# Substitutions in a minibinder against Theileria LSm1

The target was the U6 snRNA-associated Sm-like protein LSm1 from Theileria.

Target sequence: MSPESDLDPTPHWICSLEDELGSLIWVTLRDDTFYVGLFKSFDQFGNIVITDAVKKIILNNKRSFSDIYCGYTVIRGESISYFCAIDVILYLNLFNYESLVDRSWVNKLYNMAKVRGINYGSMKFDVVLNYIPIEEALRLEKLENESKGYTKLSIDDIIANE

Starting binder sequence: SKEEVIKKLEELLEKGKVGFLATSEDGKAALVAINISDDDSEEEKKAYKKLLKEFGKKFNVKIYLFNQ

All structures were computed, and every effect on binding is a prediction, not a measurement.

Round 1. The starting binder, the first reference, received Phe20Tyr and Ile34Gln. Phe20, on its first strand, had rested against target Trp26, Ile58, Leu94 and Phe95, while Ile34, on the second, made a backbone hydrogen bond to target Tyr82. With these substitutions, the binder was expected to bind less tightly. The pose shifted, Tyr20 found no stable partner, and Gln34 met target Tyr150. A hydroxyl may have been unwelcome in the hydrophobic patch, though neither change was tested alone.

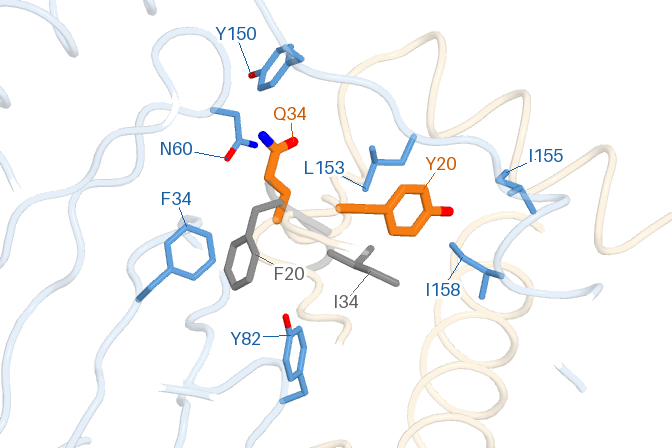
Phe20Tyr and Ile34Gln with target Phe34, Tyr82 and Tyr150; old side chains are gray, new ones orange and target residues blue. In every panel, a dashed line is a polar contact in that particular model; the text follows the consensus of the predictions, so the two can differ.

Round 2. Thr23Val replaced a first-strand residue that had hydrogen-bonded to target Asp126, partly backbone to backbone. With valine in place, predicted binding was stronger, and this design became the reference. Val23 only grazed target Phe125 and Asp126, while binder Leu31 gained contact with target Trp26. Better packing nearby may have helped, since the contacts of Val23 itself did not explain the gain.

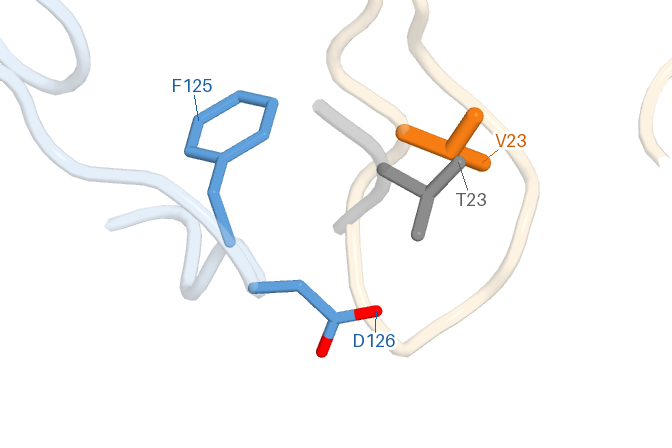
Thr23Val with target Phe125 and Asp126.

Round 3. Ala22Phe, Ala29Tyr, Asn35His and Tyr64Val came together. On the target, Ala22 had touched Leu94 and Phe125, Ala29 had touched Met123, Asn35 had met Asp32, and Tyr64 had engaged Ser16, Leu17, Glu20 and Phe83. The computed verdict was a large loss in affinity. No reliable pose emerged; crowding at position 22 and removal of the Tyr64 ring were both plausible causes.

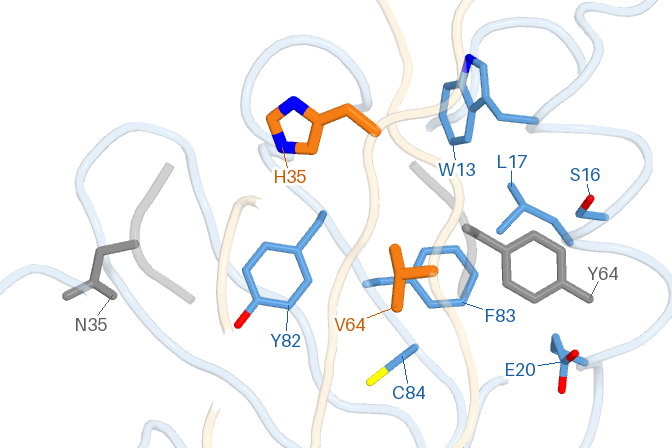
Tyr64Val and Asn35His with target Ser16, Leu17, Glu20 and Phe83.

Round 4. Leu65Phe enlarged a loop residue that had brushed target Trp13, Ser81 and Tyr82. The binder was expected to hold less tightly than the reference. Phe65 settled against Tyr82, but hydrogen bonds from binder Val32 to target Tyr82 and from binder Asn67 to target Gly77 disappeared. The ring apparently gained its contact at the expense of others.

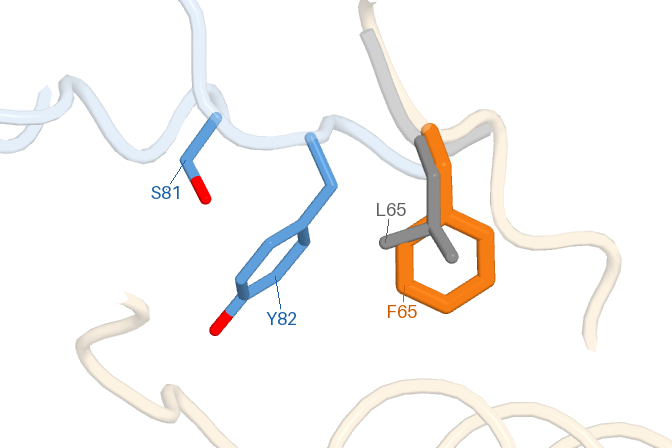
Leu65Phe with target Ser81 and Tyr82.

Round 5. The substitutions were Phe20Trp, Ala22Trp, Asp38Tyr and Leu52Glu. Phe20 and Ala22 had shared the patch around target Leu94, Asp38 had formed a salt bridge with target Arg30, and Leu52, on the second helix, had touched target Tyr82. Modelled binding was far weaker than for the reference. The binder could not be placed with confidence. Oversized rings, a lost ion pair or a charge against an aromatic surface could each have contributed.

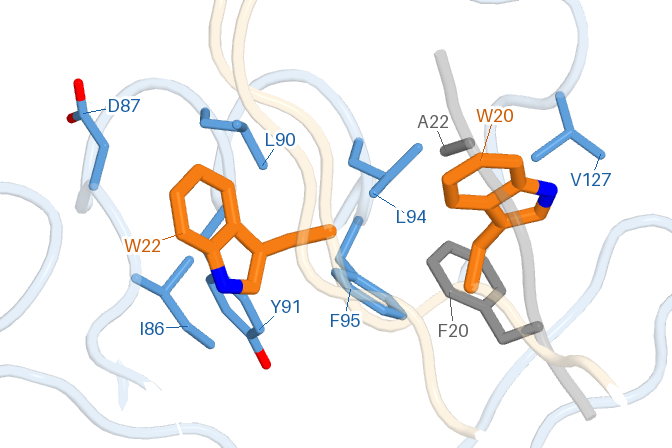
Phe20Trp and Ala22Trp, laid onto the reference pose, with target Leu90, Leu94 and Phe95.

Round 6. Glu25Gln, Ala30Asp, Asn35Ser and Asp38Leu were combined. The old residues had, respectively, paired backbones with target Lys124, grazed target Leu90, touched target Asp32 and bridged to target Arg30. The variant was expected to bind much less tightly. Gln25 hydrogen-bonded to target Asp126 but lost the backbone pairing, Asp30 lay against Leu90, Ser35 made only faint contact, and Leu38 had no steady partner. Losing the salt bridge and setting a carboxylate beside leucine were likely costs.

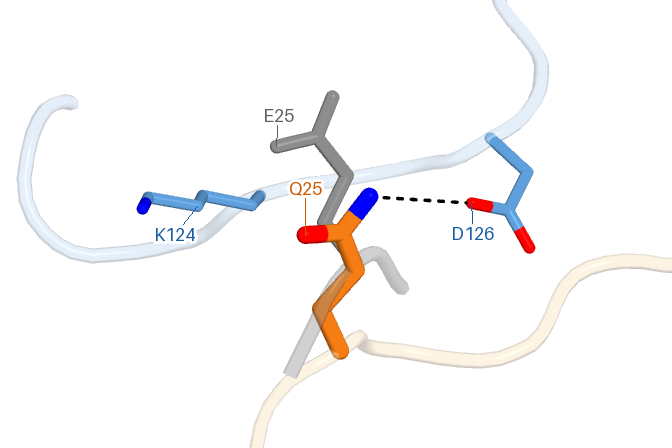
Glu25Gln with target Lys124 and Asp126.

Round 7. Gly19Glu, Ala30Gly, Ile36Lys and Ser37Asn followed. Gly19 had made a backbone hydrogen bond to target Asn60, Ala30 and Ile36 had skimmed target Leu90 and Ser81, and Ser37 had lacked a regular contact. The prediction was a large drop in affinity. No dependable pose was found, leaving the cause open, although two long charged side chains may have been hard to accommodate.

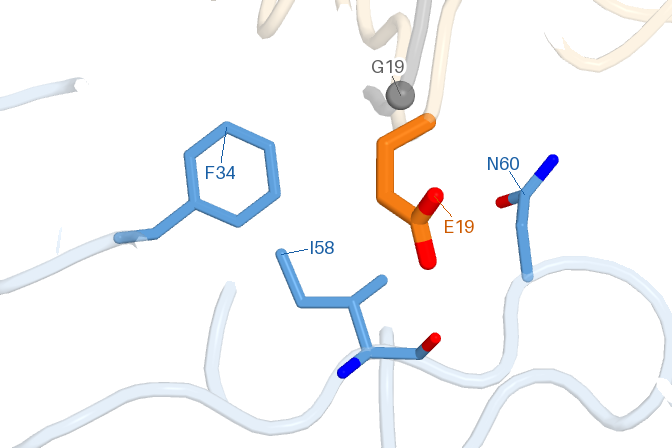
Gly19Glu with target Phe34, Ile58 and Asn60.

Round 8. This round joined Leu13Arg, Ala22Phe, Asn35Tyr and Ile36Val. Leu13, on the first helix, and Ile36 had lightly touched target Asn60 and Ser81; Ala22 had sat against target Leu94 and Phe125, and Asn35 against target Asp32. With all four in place, computed binding was far weaker. The pose was uncertain. As in round 3, rings at positions 22 and 35 suggested crowding without proving it.

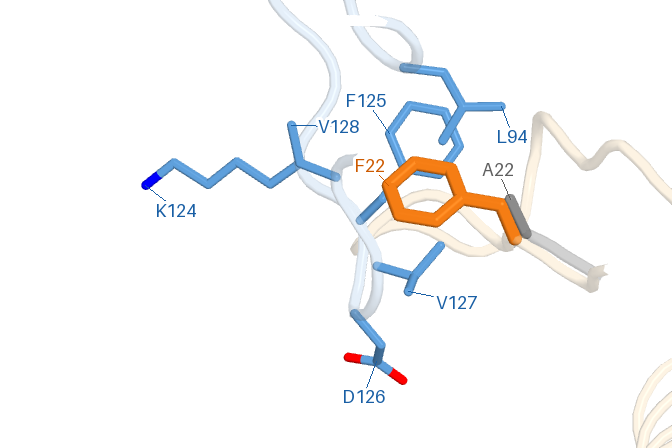
Ala22Phe, laid onto the reference pose, with target Leu94, Phe125 and Val127.

Round 9. Glu25Asp and Val32Pro altered a loop residue bonded to the backbone of target Lys124 and a strand residue with a backbone bond to target Tyr82. The binder was expected to bind less tightly. Both bonds survived, but Asp25 lay near target Asp126, and binder Leu31 lost target Leu94. Charge repulsion or strain from proline in a strand might have been responsible.

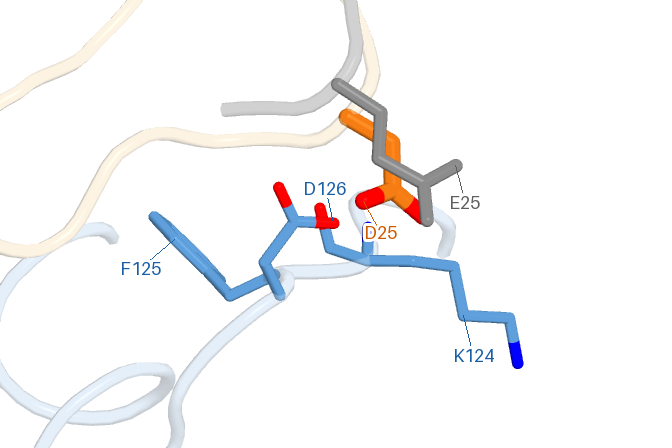
Glu25Asp with target Lys124, Phe125 and Asp126.

Round 10. Gly19Ala and Ala33Val modestly enlarged two strand residues. Gly19 had bonded to target Asn60, and Ala33 had lain against target Trp26 and Phe34. Predicted binding was stronger than for the reference, and both were carried forward. Ala19 now reached target Phe34, Val33 kept both aromatic partners, and binder Ile36 gained packing against target Tyr82. The added nonpolar bulk probably fitted the rings more snugly, though the credit could not be divided.

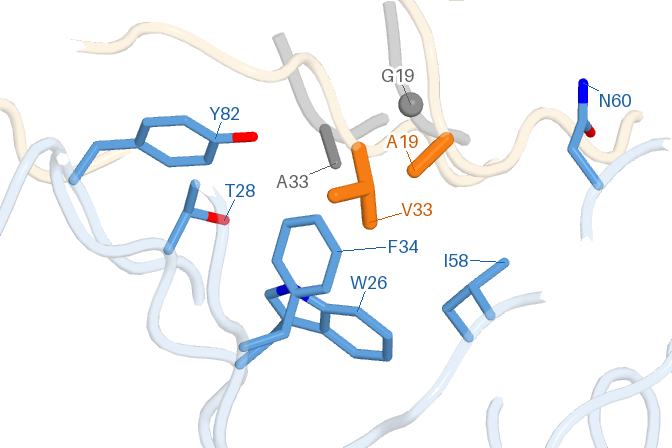
Ala33Val and Gly19Ala with target Trp26, Phe34 and Asn60.

Round 11. Ala29Tyr and Leu65Phe replaced loop residues in glancing contact with the target, the first at Phe125 and the second at Trp13, Ser81 and Tyr82. With both present, modelled binding was far weaker. Tyr29 reached target Met123 and Phe65 met Tyr82, but binder Phe20 lost target Phe95, and binder Val23 lost a backbone bond to target Asp126 present in this reference. The two rings together may have unsettled the first strand.

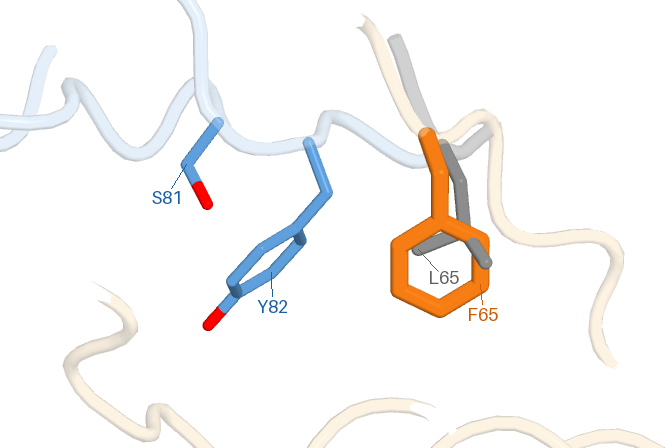
Leu65Phe beside target Ser81 and Tyr82.

Round 12. Phe20Val, Ala29Tyr, Val32Ala and Lys49Arg were introduced. Phe20 had covered target Leu94, Phe95 and Leu129, Ala29 had grazed target Phe125, and the other two had no lasting contact. The computed verdict was a gain in affinity, making this the new reference. Val20 lay against target Trp26 and Ile58, Tyr29 met target Ser122 and Met123, and binder Ser37 engaged target Arg30 and Asp32. Ala32 and Arg49 remained unengaged. A smaller residue 20 may have let the binder seat better; Tyr29 had also appeared in two losses and was no guarantee of improvement.

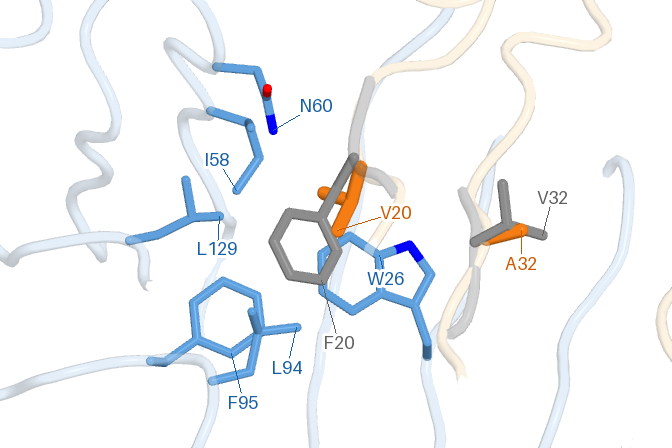
Phe20Val and Val32Ala with target Trp26, Ile58, Leu94 and Phe95.

Round 13. Ala22Leu, Glu25Pro, Ser37Tyr and Tyr64His came next. Ala22 had touched target Leu94 and Phe125, while Glu25, Ser37 and Tyr64 had hydrogen-bonded to target Lys124, Asp32 and Glu20, respectively. The binder was expected to bind far less tightly. His64 kept the tyrosine's partners and Tyr37 still bonded to Asp32, but Leu22 moved to target Val127 and Leu129. Pro25, lacking an amide hydrogen, lost the Lys124 bond, and binder Ile36 and Asp38 also lost backbone bonds. Disrupted backbone pairing seemed a likely cause.

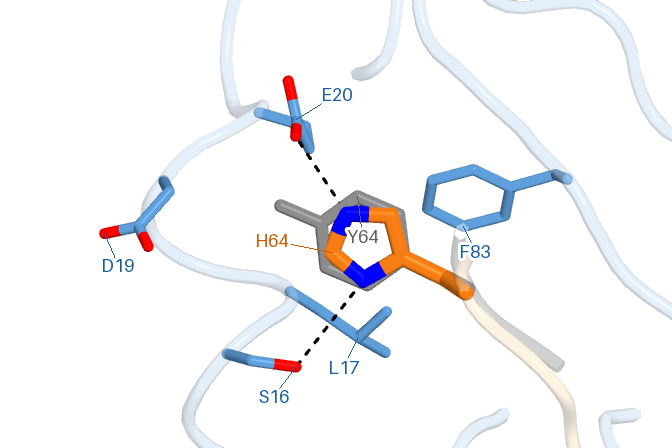
Tyr64His with target Ser16, Leu17, Glu20 and Phe83.

Round 14. Asn35Trp and Tyr64Met changed two loop residues. Asn35 had touched target Asp32 and Phe34, and Tyr64 had combined ring packing with hydrogen bonds to target Glu20 and Phe83. Predicted binding was far weaker than for the reference. No trustworthy pose resulted. Tryptophan may have been too large, and methionine could supply neither ring nor hydroxyl.

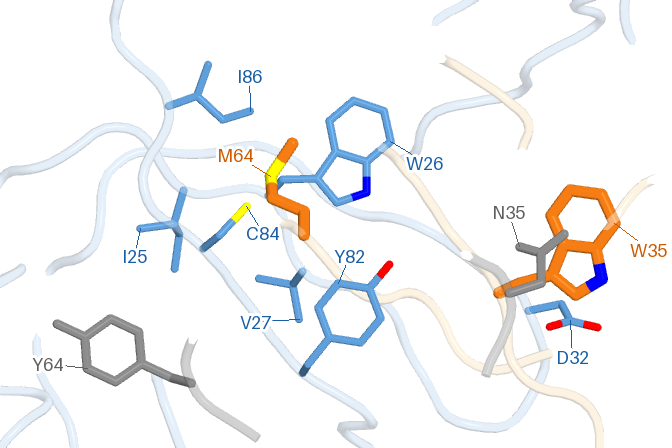
Tyr64Met and Asn35Trp, laid onto the reference pose, with target Trp26, Asp32, Tyr82 and Cys84.

Round 15. Glu25Asp, Val33Ala, Ser41Asp and Leu65Phe were made together. Glu25 had paired with target Lys124, Val33 had touched target Trp26 and Phe34, Ser41 had been free, and Leu65 had met target Tyr82. The models indicated no real difference in affinity, so the reference stood. Asp25 only brushed Lys124, while Ala33 and Phe65 kept their partners. New salt bridges, from Asp41 to target Lys152 and binder Lys62 to target Asp19, may have offset any losses.

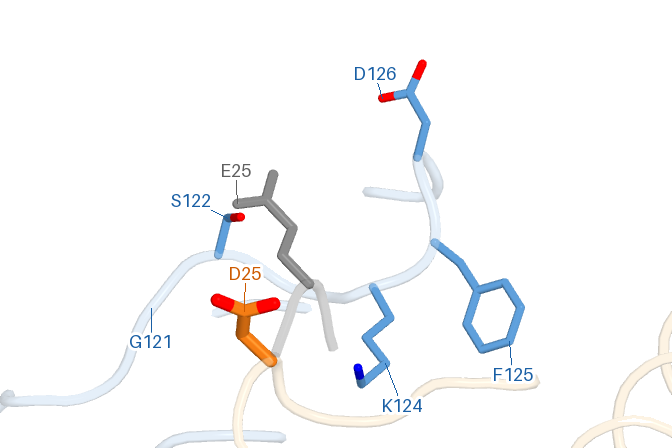
Glu25Asp with target Ser122, Lys124 and Asp126.

Round 16. Tyr29Leu, Ser37Asn, Val61Ile and Lys62Met all fell in loops. Tyr29 had touched target Ser122 and Met123, Ser37 target Arg30 and Asp32, and Val61 target Cys84, which Lys62 had merely skimmed. The binder was expected to bind about as tightly, and the reference was retained. Leu29 met target Asp87, Leu90 and Met123, Asn37 bonded to Asp32, Ile61 kept Cys84, and Met62 stayed peripheral. Similar contacts probably explained the similar result.

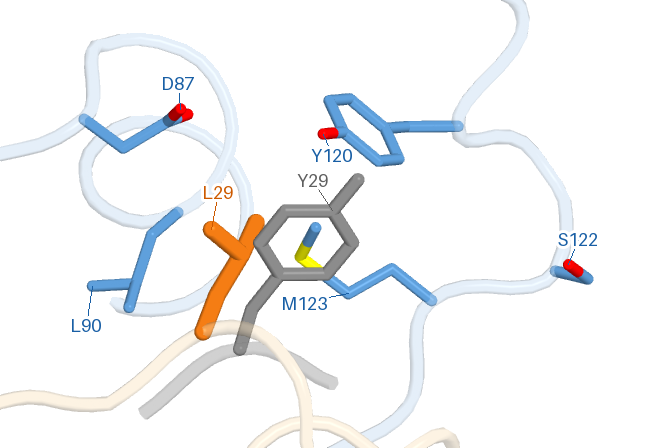
Tyr29Leu with target Asp87, Leu90, Ser122 and Met123.

The best design was that of round 12, carrying Gly19Ala, Phe20Val, Thr23Val, Ala29Tyr, Val32Ala, Ala33Val and Lys49Arg. Its interface was modelled with confidence, and its predicted binding was far better than that of the start.

Final binder sequence: SKEEVIKKLEELLEKGKVAVLAVSEDGKYALAVINISDDDSEEEKKAYRKLLKEFGKKFNVKIYLFNQ

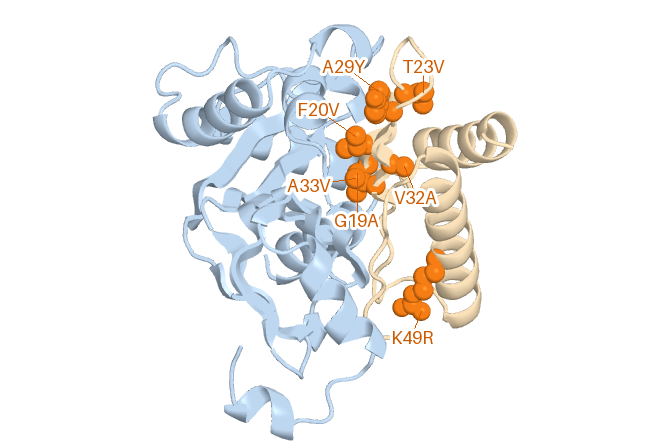
The final complex, with the target pale blue, the binder pale orange and side chains differing from the start as orange spheres.

The predictions favored compact nonpolar side chains on the binder's strands: Ala19, Val20 and Val33 against target Trp26, Phe34 and Ile58, and Ala22 against target Leu94 and Phe125. Valine at binder position 23 was the only gain isolated by a single substitution. In the loops, they favored keeping small polar residues at 35 and 37 beside target Asp32, Asp38 opposite target Arg30, and Tyr64 against target Leu17, Glu20 and Phe83. Binder Phe66, never varied, packed broadly around target Trp13 and Ile80, while position 29 accepted tyrosine or leucine in the final setting.

They disfavored bulky residues at binder positions 22 and 35, tyrosine or tryptophan at 20, proline at 25 or 32, and replacement of Asp38 or Tyr64, although all of this evidence came from combined substitutions. Phenylalanine at 65 lowered predicted binding on its own and appeared in no improved design.